Our target was a thioredoxin fold domain-containing protein from Feifania hominis, and the sequence we worked with may be just one domain of it.

Target sequence: MIQTSARPVVIDFTCEHSAPCELLSPILETMSRDAAGRIGFYQINVERERELARKLSVTSIPTVMLYADGELVTKSVGYKPKDVLQDILYSELP

The site ran along an exposed strand, Gly40 to Asn45, and into a neighbouring hydrophobic patch formed by Val9, Ile11, Leu52, Leu56 and Tyr67. Arg7, Glu29 and Arg48 supplied charges around the rim.

Starting design: NESESEFWIFIYSNDSSVEFVIDMSTIKRLIRLLDNGDFKKLYKVIKEELEEQKDNFDVDVDDPEVFEELFQFFIDLLRVLRKILEQ

Modelled complex:
């Protein structure tokens, strides 16, 4: 049986050719290593996925979203340095 | 040409990240398999997607332990994407 409870999920909705998006990638990589598999970190390129961006109400890139138990818990719009992003995302984890 | 829409996924695990390209139609198919509990076919389709692109990876997706980790990360992502697409 697959696990009955999912780990929290962080998704960076990003693009390839934007300096703010490129600066955020190594921050997410570092946060992923620190989490050691307790939180899943993903990047999704939404440059060509306008329907997905509309459903998520993503109006600015990059946007990072945290999901826990299948529900959106918080989001962070725009580039943030690591300590700020951690505070935004982790303050909302149960 | 809707089939050319690209859905880039980066999965971060420990010391490596895996980038692969998968289209929205395949994501929707995987979500249907997850909803139906068809885990054998879900496993097979995800394995085929990873194997098709394995030359782009710095990790050995043929290693069963590596694949099982990536598969679980992928399942966790699919559950979130399912919720998003249902809205």
């Amino acid at each position: 049986m697959i696990q009955t409870s999912a780990r929290p999920v962080v998704i960076d909705f990003t693009c390839e050719h934007s300096a703010p998006c490129e600066l955020l990638s190594p921050i997410l990589e570092t946060m992923s290593r620190d989490a050691a598999g307790r939180i899943g970190f993903y990047q999704i390129n939404v440059e060509r996925e306008r329907e997905l961006a509309r459903k998520l109400s993503v109006t600015s890139i990059p946007t990072v979203m945290l999901y826990a138990d299948g529900e959106l818990v918080t989001k962070s719009v725009g580039y943030k340095p690591k300590d700020v992003l951690q505070d935004i995302l982790y303050s909302e984890l149960p | 040409n809707e089939s050319e829409s690209e859905f880039w996924i980066f999965i971060y695990s420990n010391d490596s990240s895996v980038e692969f390209v998968i289209d929205m139609s395949t994501i929707k198919r995987l979500i249907r398999l997850l909803d139906n509990g068809d885990f054998k076919k879900l496993y097979k389709v995800i394995k085929e997607e990873l194997e098709e692109q394995k030359d782009n990876f710095d990790v050995d997706v043929d290693d069963p332990e590596v694949f099982e980790e990536l598969f679980q990360f992928f399942i966790d992502l699919l559950r979130v994407l399912r919720k998003i697409l249902e809205q």

This 87-residue minibinder laid its first strand beside the target's strand and its third helix across the patch. A script chose the mutations, each time starting from the best design so far. All the structures and outcomes here were predicted by computer, and none was measured.

We began with Gln72Ile and Leu77Gly in the third helix. Gln72 only grazed the target, while Leu77 rested on the target's Ile11 and Tyr42. The mutant was predicted to bind less tightly than the starting design, so we dropped it. Gly77 kept only a backbone hydrogen bond to Tyr42. Losing the leucine probably left a hollow, though the two mutations were not separated.

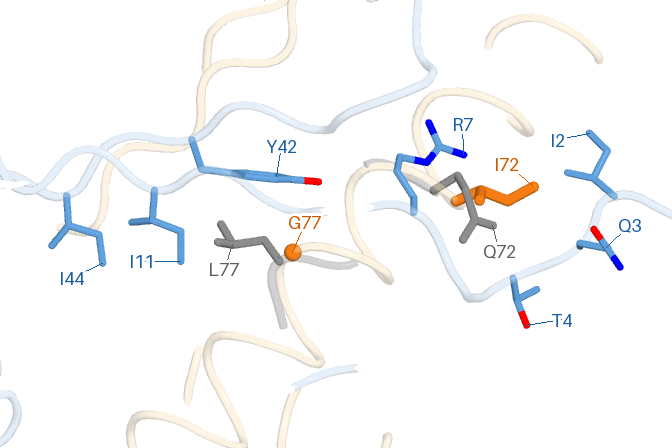
Leu77Gly and Gln72Ile near the target's Arg7, Ile11 and Tyr42, with old side chains in gray, new ones in orange and target residues in blue. Here and below, any dashes link polar atoms that lie close in one sampled model; the text counts only contacts that most of the models share.

Next came Glu2Ile and Lys83Leu. Glu2, in a loop, had no lasting contact, and Lys83, in the third helix, lay against the target's Gly70. This binder came out as likely tighter, and it became the best design so far. Ile2 remained free and Leu83 still met Gly70, but the binder's Trp8, Met24 and Val80 gained contacts with the target's Glu16, Leu52 and Ile11, respectively. Leucine may suit the edge of a greasy patch better than lysine, although the credit belongs to the pair.

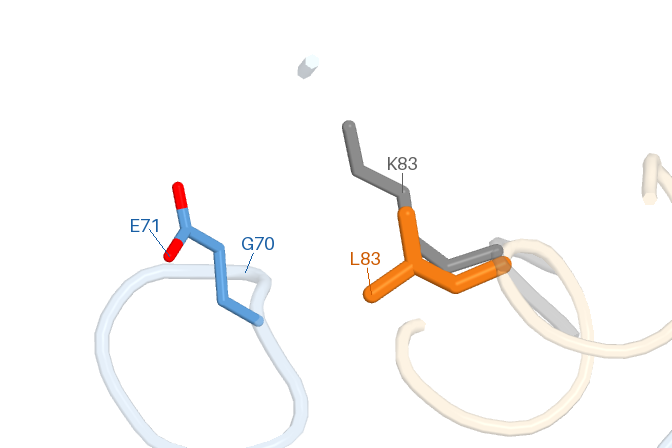
Lys83Leu beside the target's Gly70 and Glu71.

With both carried forward, we tried Leu81Val, at a third-helix residue that just brushed the target's Ile44 and Leu52. Predicted binding went down. Valine brushed only Leu52, and the binder's strand lost backbone hydrogen bonds to the target's Gln43 and Asn45. Leu81 may therefore help hold the helix and strand in position despite touching the target so little.

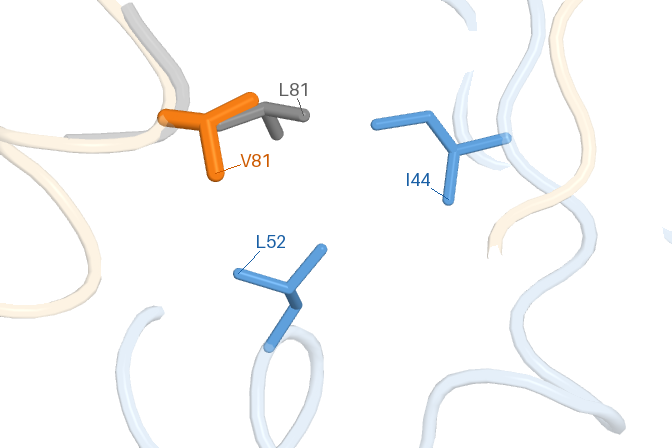
Leu81Val with the target's Ile44 and Leu52.

Another mutant combined Phe73Gly with Leu81Glu. Phe73, also in the third helix, sat against the target's Arg7, Gly40 and Tyr42, while Leu81 made those same light contacts. The model suggested much weaker binding. Gly73 hardly reached Tyr42, Glu81 only skimmed Leu52, and the whole binder shifted. Removing a large side chain and putting a charge near hydrophobic residues could both have been costly.

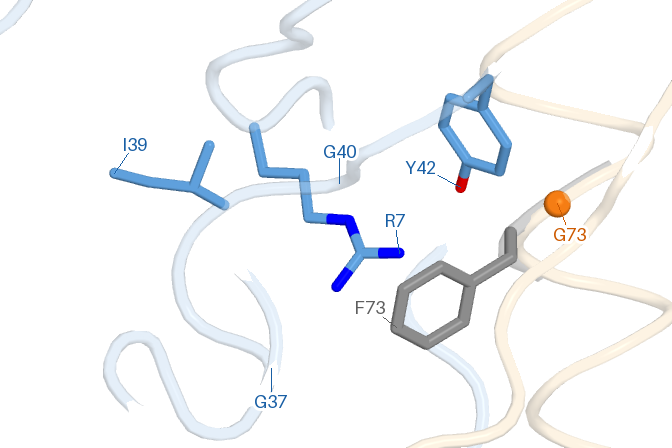
Phe73Gly with the target's Arg7, Gly40 and Tyr42.

Leu81Val then returned alongside Ile84Phe. Leu81 bordered the patch, and Ile84, one helical turn along, pressed on the target's Leu56 and Tyr67. The predicted call was reduced binding. Val81 had no lasting contact, while Phe84 reached further, adding the target's Ile11, Phe13 and Leu52. Since Leu81Val had been unfavorable alone, we could not blame the ring, but its extra contacts did not rescue the mutant.

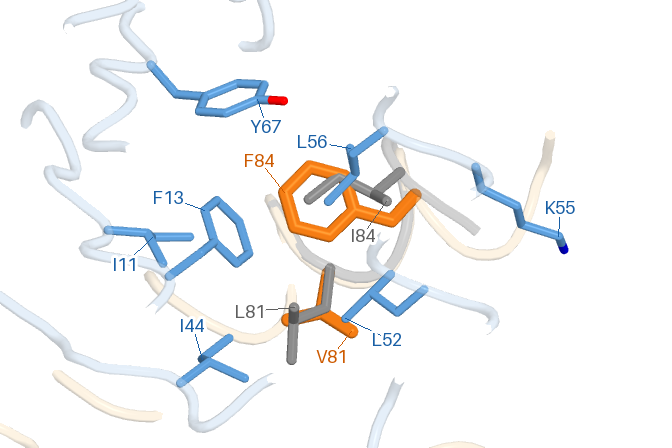
Ile84Phe and Leu81Val among the target's Ile11, Phe13, Leu52, Leu56 and Tyr67.

Near the binder's amino terminus we made Glu4Leu and Glu6Gln, replacing two acids that each lightly touched the target's Arg48. Computed affinity worsened. Leu4 found no partner, and Gln6 made a hydrogen bond involving the backbone with the target's Glu49. Removing two negative charges near an arginine may have given up some attraction.

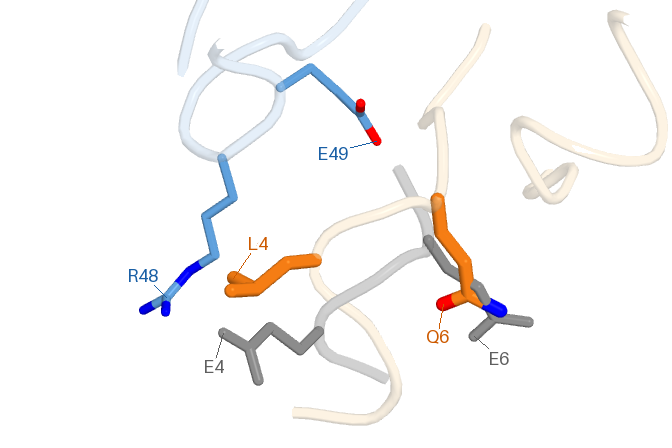
Glu6Gln and Glu4Leu near the target's Arg48 and Glu49.

Ile84Met changed just the residue resting on the target's Leu56 and Tyr67. This binder was predicted to engage the target less tightly than the best design so far. Methionine kept both contacts and added the target's Phe13, but the binder's Lys28 lost its salt bridge to Glu51, and its Trp8 lost the bond to Glu16. A longer, more flexible side chain perhaps seated the helix less well.

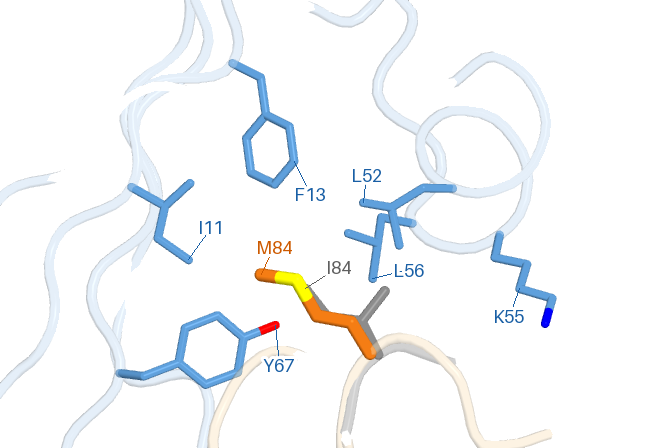
Ile84Met with the target's Phe13, Leu56 and Tyr67.

Ile84Trp put a double ring at that same contact with the target's Leu56 and Tyr67. The model judged it likely to be far looser. Tryptophan spread across the patch and hydrogen bonded to Tyr67, yet the binder's Met24 came away from the target's Glu49 and Leu52. Its bulk probably disturbed the fit elsewhere, so touching more residues was no guarantee of a better interface.

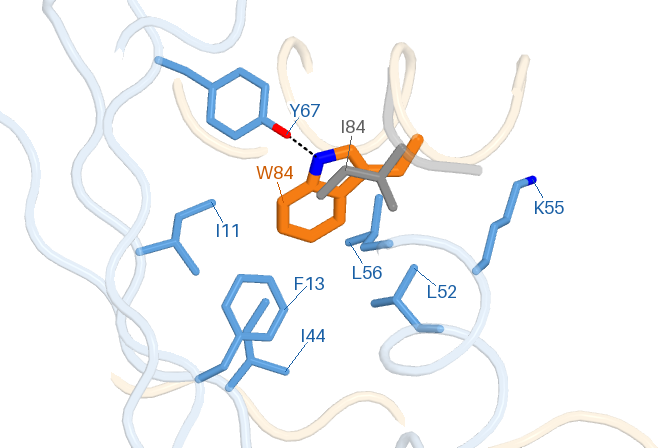
Ile84Trp among the target's Ile11, Phe13, Ile44, Leu52, Leu56 and Tyr67.

Ile84Asp offered the target's Leu56 and Tyr67 a short acid in place of isoleucine. Predicted binding fell sharply. The model could no longer place the binder reliably, leaving no new contacts to interpret. Burying a carboxylate in a hydrophobic patch means stripping away its water, which is the likely penalty.

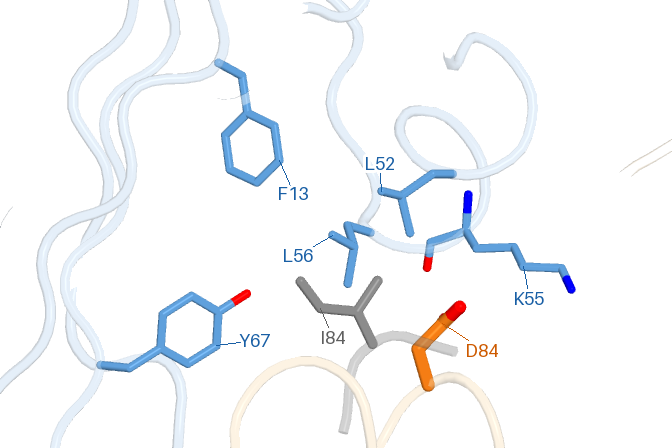
Ile84Asp with the target's Leu52, Lys55, Leu56 and Tyr67.

Earlier in that helix, Asp76Leu replaced a residue that formed a salt bridge with the target's Arg7. The calculation suggested that this greatly weakened binding. Again, no dependable arrangement of the complex emerged. Leucine cannot pair with arginine's charge, and since this was a lone mutation, we inferred that the salt bridge was an important anchor.

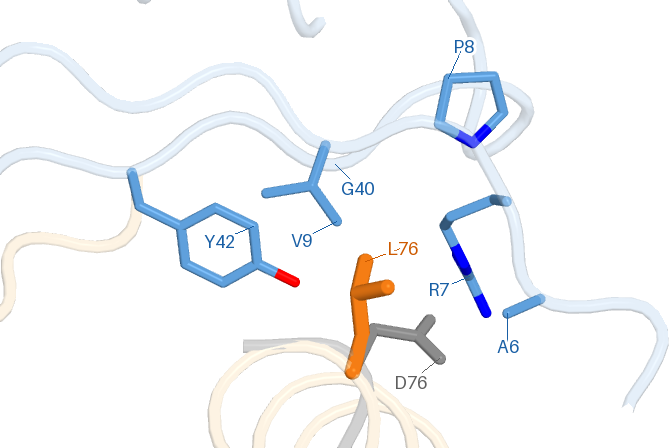
Asp76Leu, laid onto the earlier design's pose, near the target's Arg7, Val9 and Tyr42.

On the binder's strand we tried Phe10Lys. Phe10 lay against the target's Gln43 and shared a backbone hydrogen bond with it. The predicted call was enhanced binding, and this became the best design so far. Lys10 kept the backbone bond but gave up the side-chain packing, while the binder's Ile2 gained a backbone hydrogen bond with the target's Arg48. Lysine may suit these polar surroundings better, though the contacts did not clearly explain the gain.

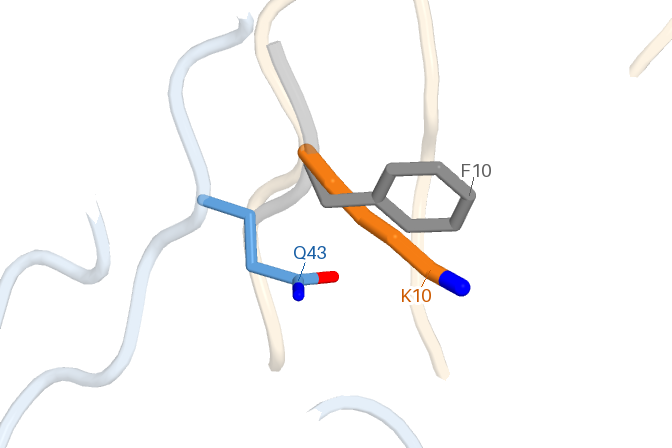
Phe10Lys beside the target's Gln43.

Now carrying Lys10 too, we made Asp15Met, at a loop residue with no lasting target contact. Computed affinity was about the same, and we kept the aspartate. Methionine found no partner either, as one might expect at a position away from the interface.

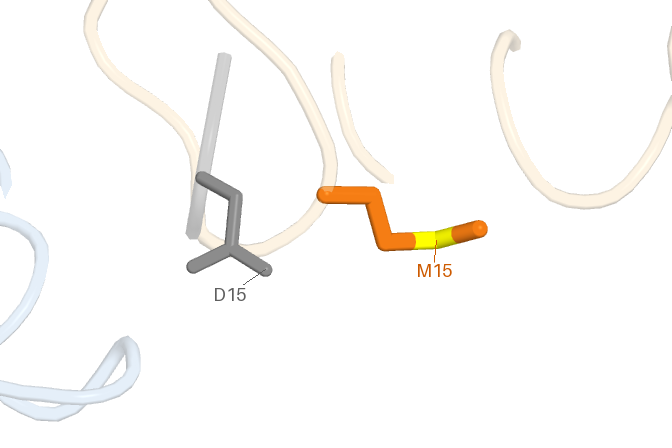
Asp15Met, with the old binder laid onto the new pose and no target residue close enough to draw.

Phe7His and Val80Leu came together. Phe7, on the strand, leaned on the target's Ile44 and Glu49, and Val80, in the third helix, on its Val9, Ile11 and Tyr67. This binder was predicted to hold the target less tightly. His7 made no lasting contact, Leu80 lost Ile11, and the binder's Leu83 left the target's Gly70. Either a more polar ring at 7 or extra length at 80 could have spoiled the fit.

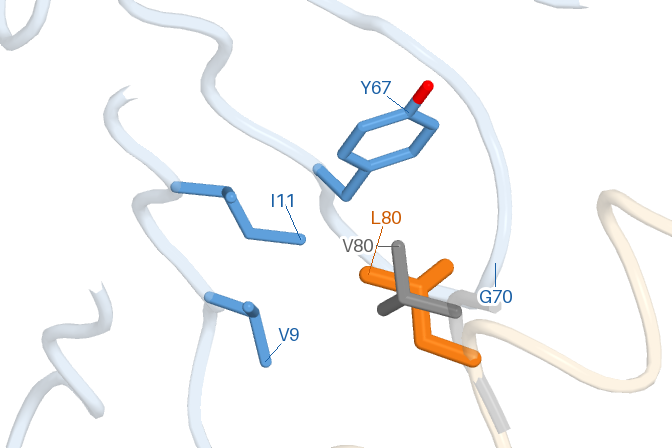
Val80Leu with the target's Val9, Ile11, Tyr67 and Gly70.

We then paired Phe7Val with Tyr12Phe. Phe7 again started on the target's Ile44 and Glu49. Tyr12, further along the strand, nestled among the target's Leu28, Glu29, Ser32 and Phe41 and hydrogen bonded to Gln43. The mutant came out as likely on par with the best design so far and was not kept. Val7 only grazed the target, while Phe12 preserved most of the packing without the bond to Gln43. Unless the two effects cancelled, neither the ring at 7 nor the hydroxyl at 12 was essential.

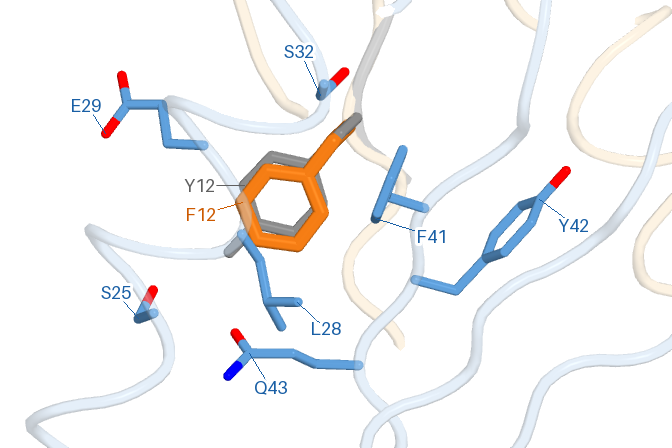
Tyr12Phe among the target's Leu28, Glu29, Ser32, Phe41 and Gln43.

Tyr12Ser and Phe73Trp changed two aromatics, one by the target's Leu28 and Phe41, the other against its Arg7, Gly40 and Tyr42. Predicted binding dropped steeply. Ser12 retained hydrogen bonds involving the backbone but none of the packing, whereas Trp73 kept its contacts and added the target's Gly37. The missing ring at 12 was the more obvious suspect, although crowding by tryptophan remained possible.

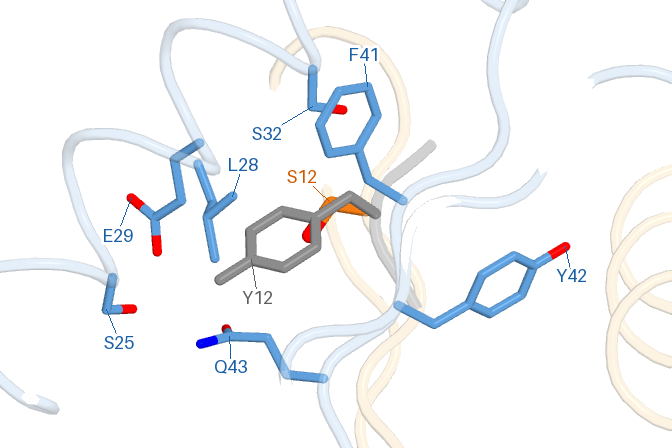
Tyr12Ser with the target's Leu28, Glu29, Ser32, Phe41 and Gln43.

Phe73Leu tested that contact with the target's Arg7, Gly40 and Tyr42 on its own. The model suggested that binding was essentially unchanged, and phenylalanine stayed. Leucine packed only on Arg7 but kept the backbone hydrogen bond to Tyr42. A medium-sized hydrophobic side chain was apparently enough here.

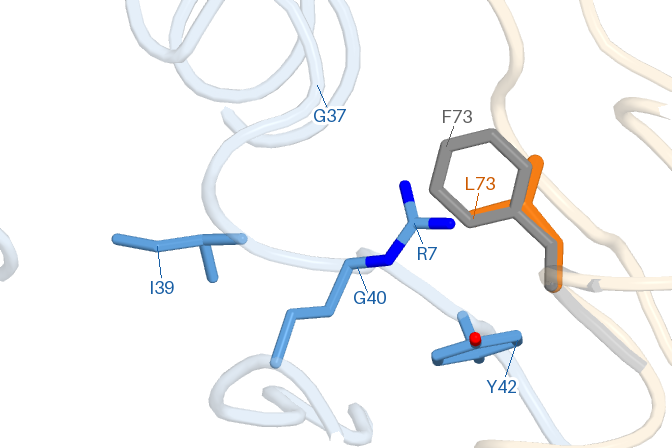
Phe73Leu with the target's Arg7, Gly40 and Tyr42.

Ile9Val and Tyr12Gln both lay on the strand. Ile9 just brushed the target's Gln43 and Ile44, and Tyr12 filled its niche by Leu28 and Phe41. The predicted call was reduced binding. Val9 only brushed Gln43, and Gln12 kept the target's Glu29 and Phe41 but lost Leu28, Ser32 and Gln43. A new salt bridge from the binder's Lys10 to Glu29 did not make up the difference. This again pointed to a ring at 12, although no mutation there was tested alone.

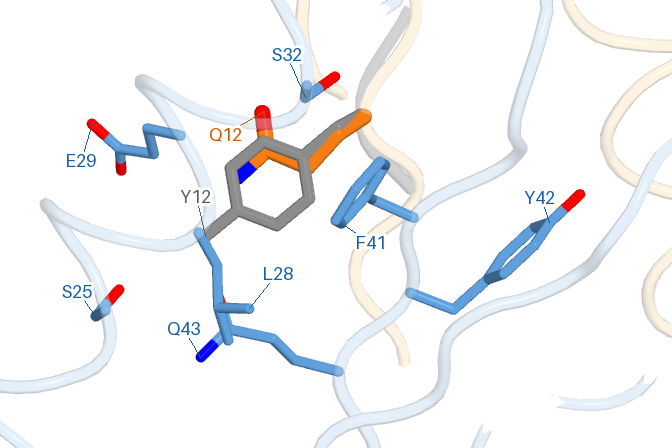
Tyr12Gln with the target's Leu28, Glu29, Ser32, Phe41 and Gln43.

The best design overall carried Glu2Ile, Phe10Lys and Lys83Leu. It was predicted to bind far better than the starting design, with a confidently modelled interface.

Final design: NISESEFWIKIYSNDSSVEFVIDMSTIKRLIRLLDNGDFKKLYKVIKEELEEQKDNFDVDVDDPEVFEELFQFFIDLLRVLRLILEQ

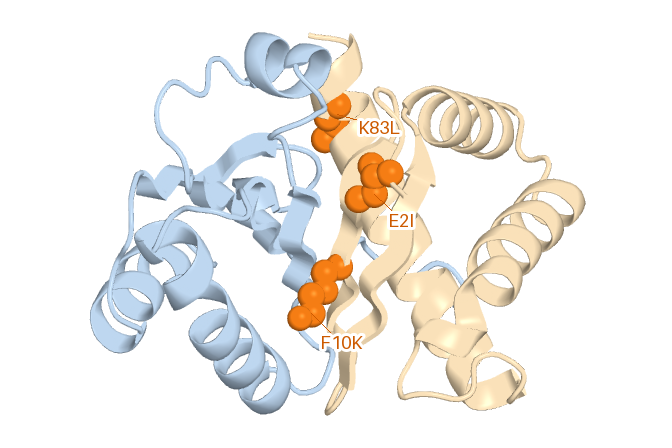
The final complex, with the target in pale blue, the binder in pale orange and the side chains that differ from the start as orange spheres.

So what did this target want? The predictions favored a binder strand paired with the target's Phe41, Gln43 and Asn45 through the backbone of binder positions 12, 10 and 8. They preferred lysine to phenylalanine at 10 and, less certainly, an aromatic ring at 12.

On the binder's third helix, they favored aspartate at 76 facing the target's Arg7, and phenylalanine or leucine at 73. Over the hydrophobic patch they favored aliphatic side chains of the right size: leucine at 81, isoleucine at 84 and, on the evidence of paired mutations, leucine at 77 and 83 and valine at 80.

The changes to avoid, by these predictions, were removing the acid at 76, putting charge or extra bulk at 84, and shortening 81. Glycine at 73 or 77, a nonaromatic polar residue at 12, and loss of the acids near the target's Arg48 also looked risky, though each came with another mutation.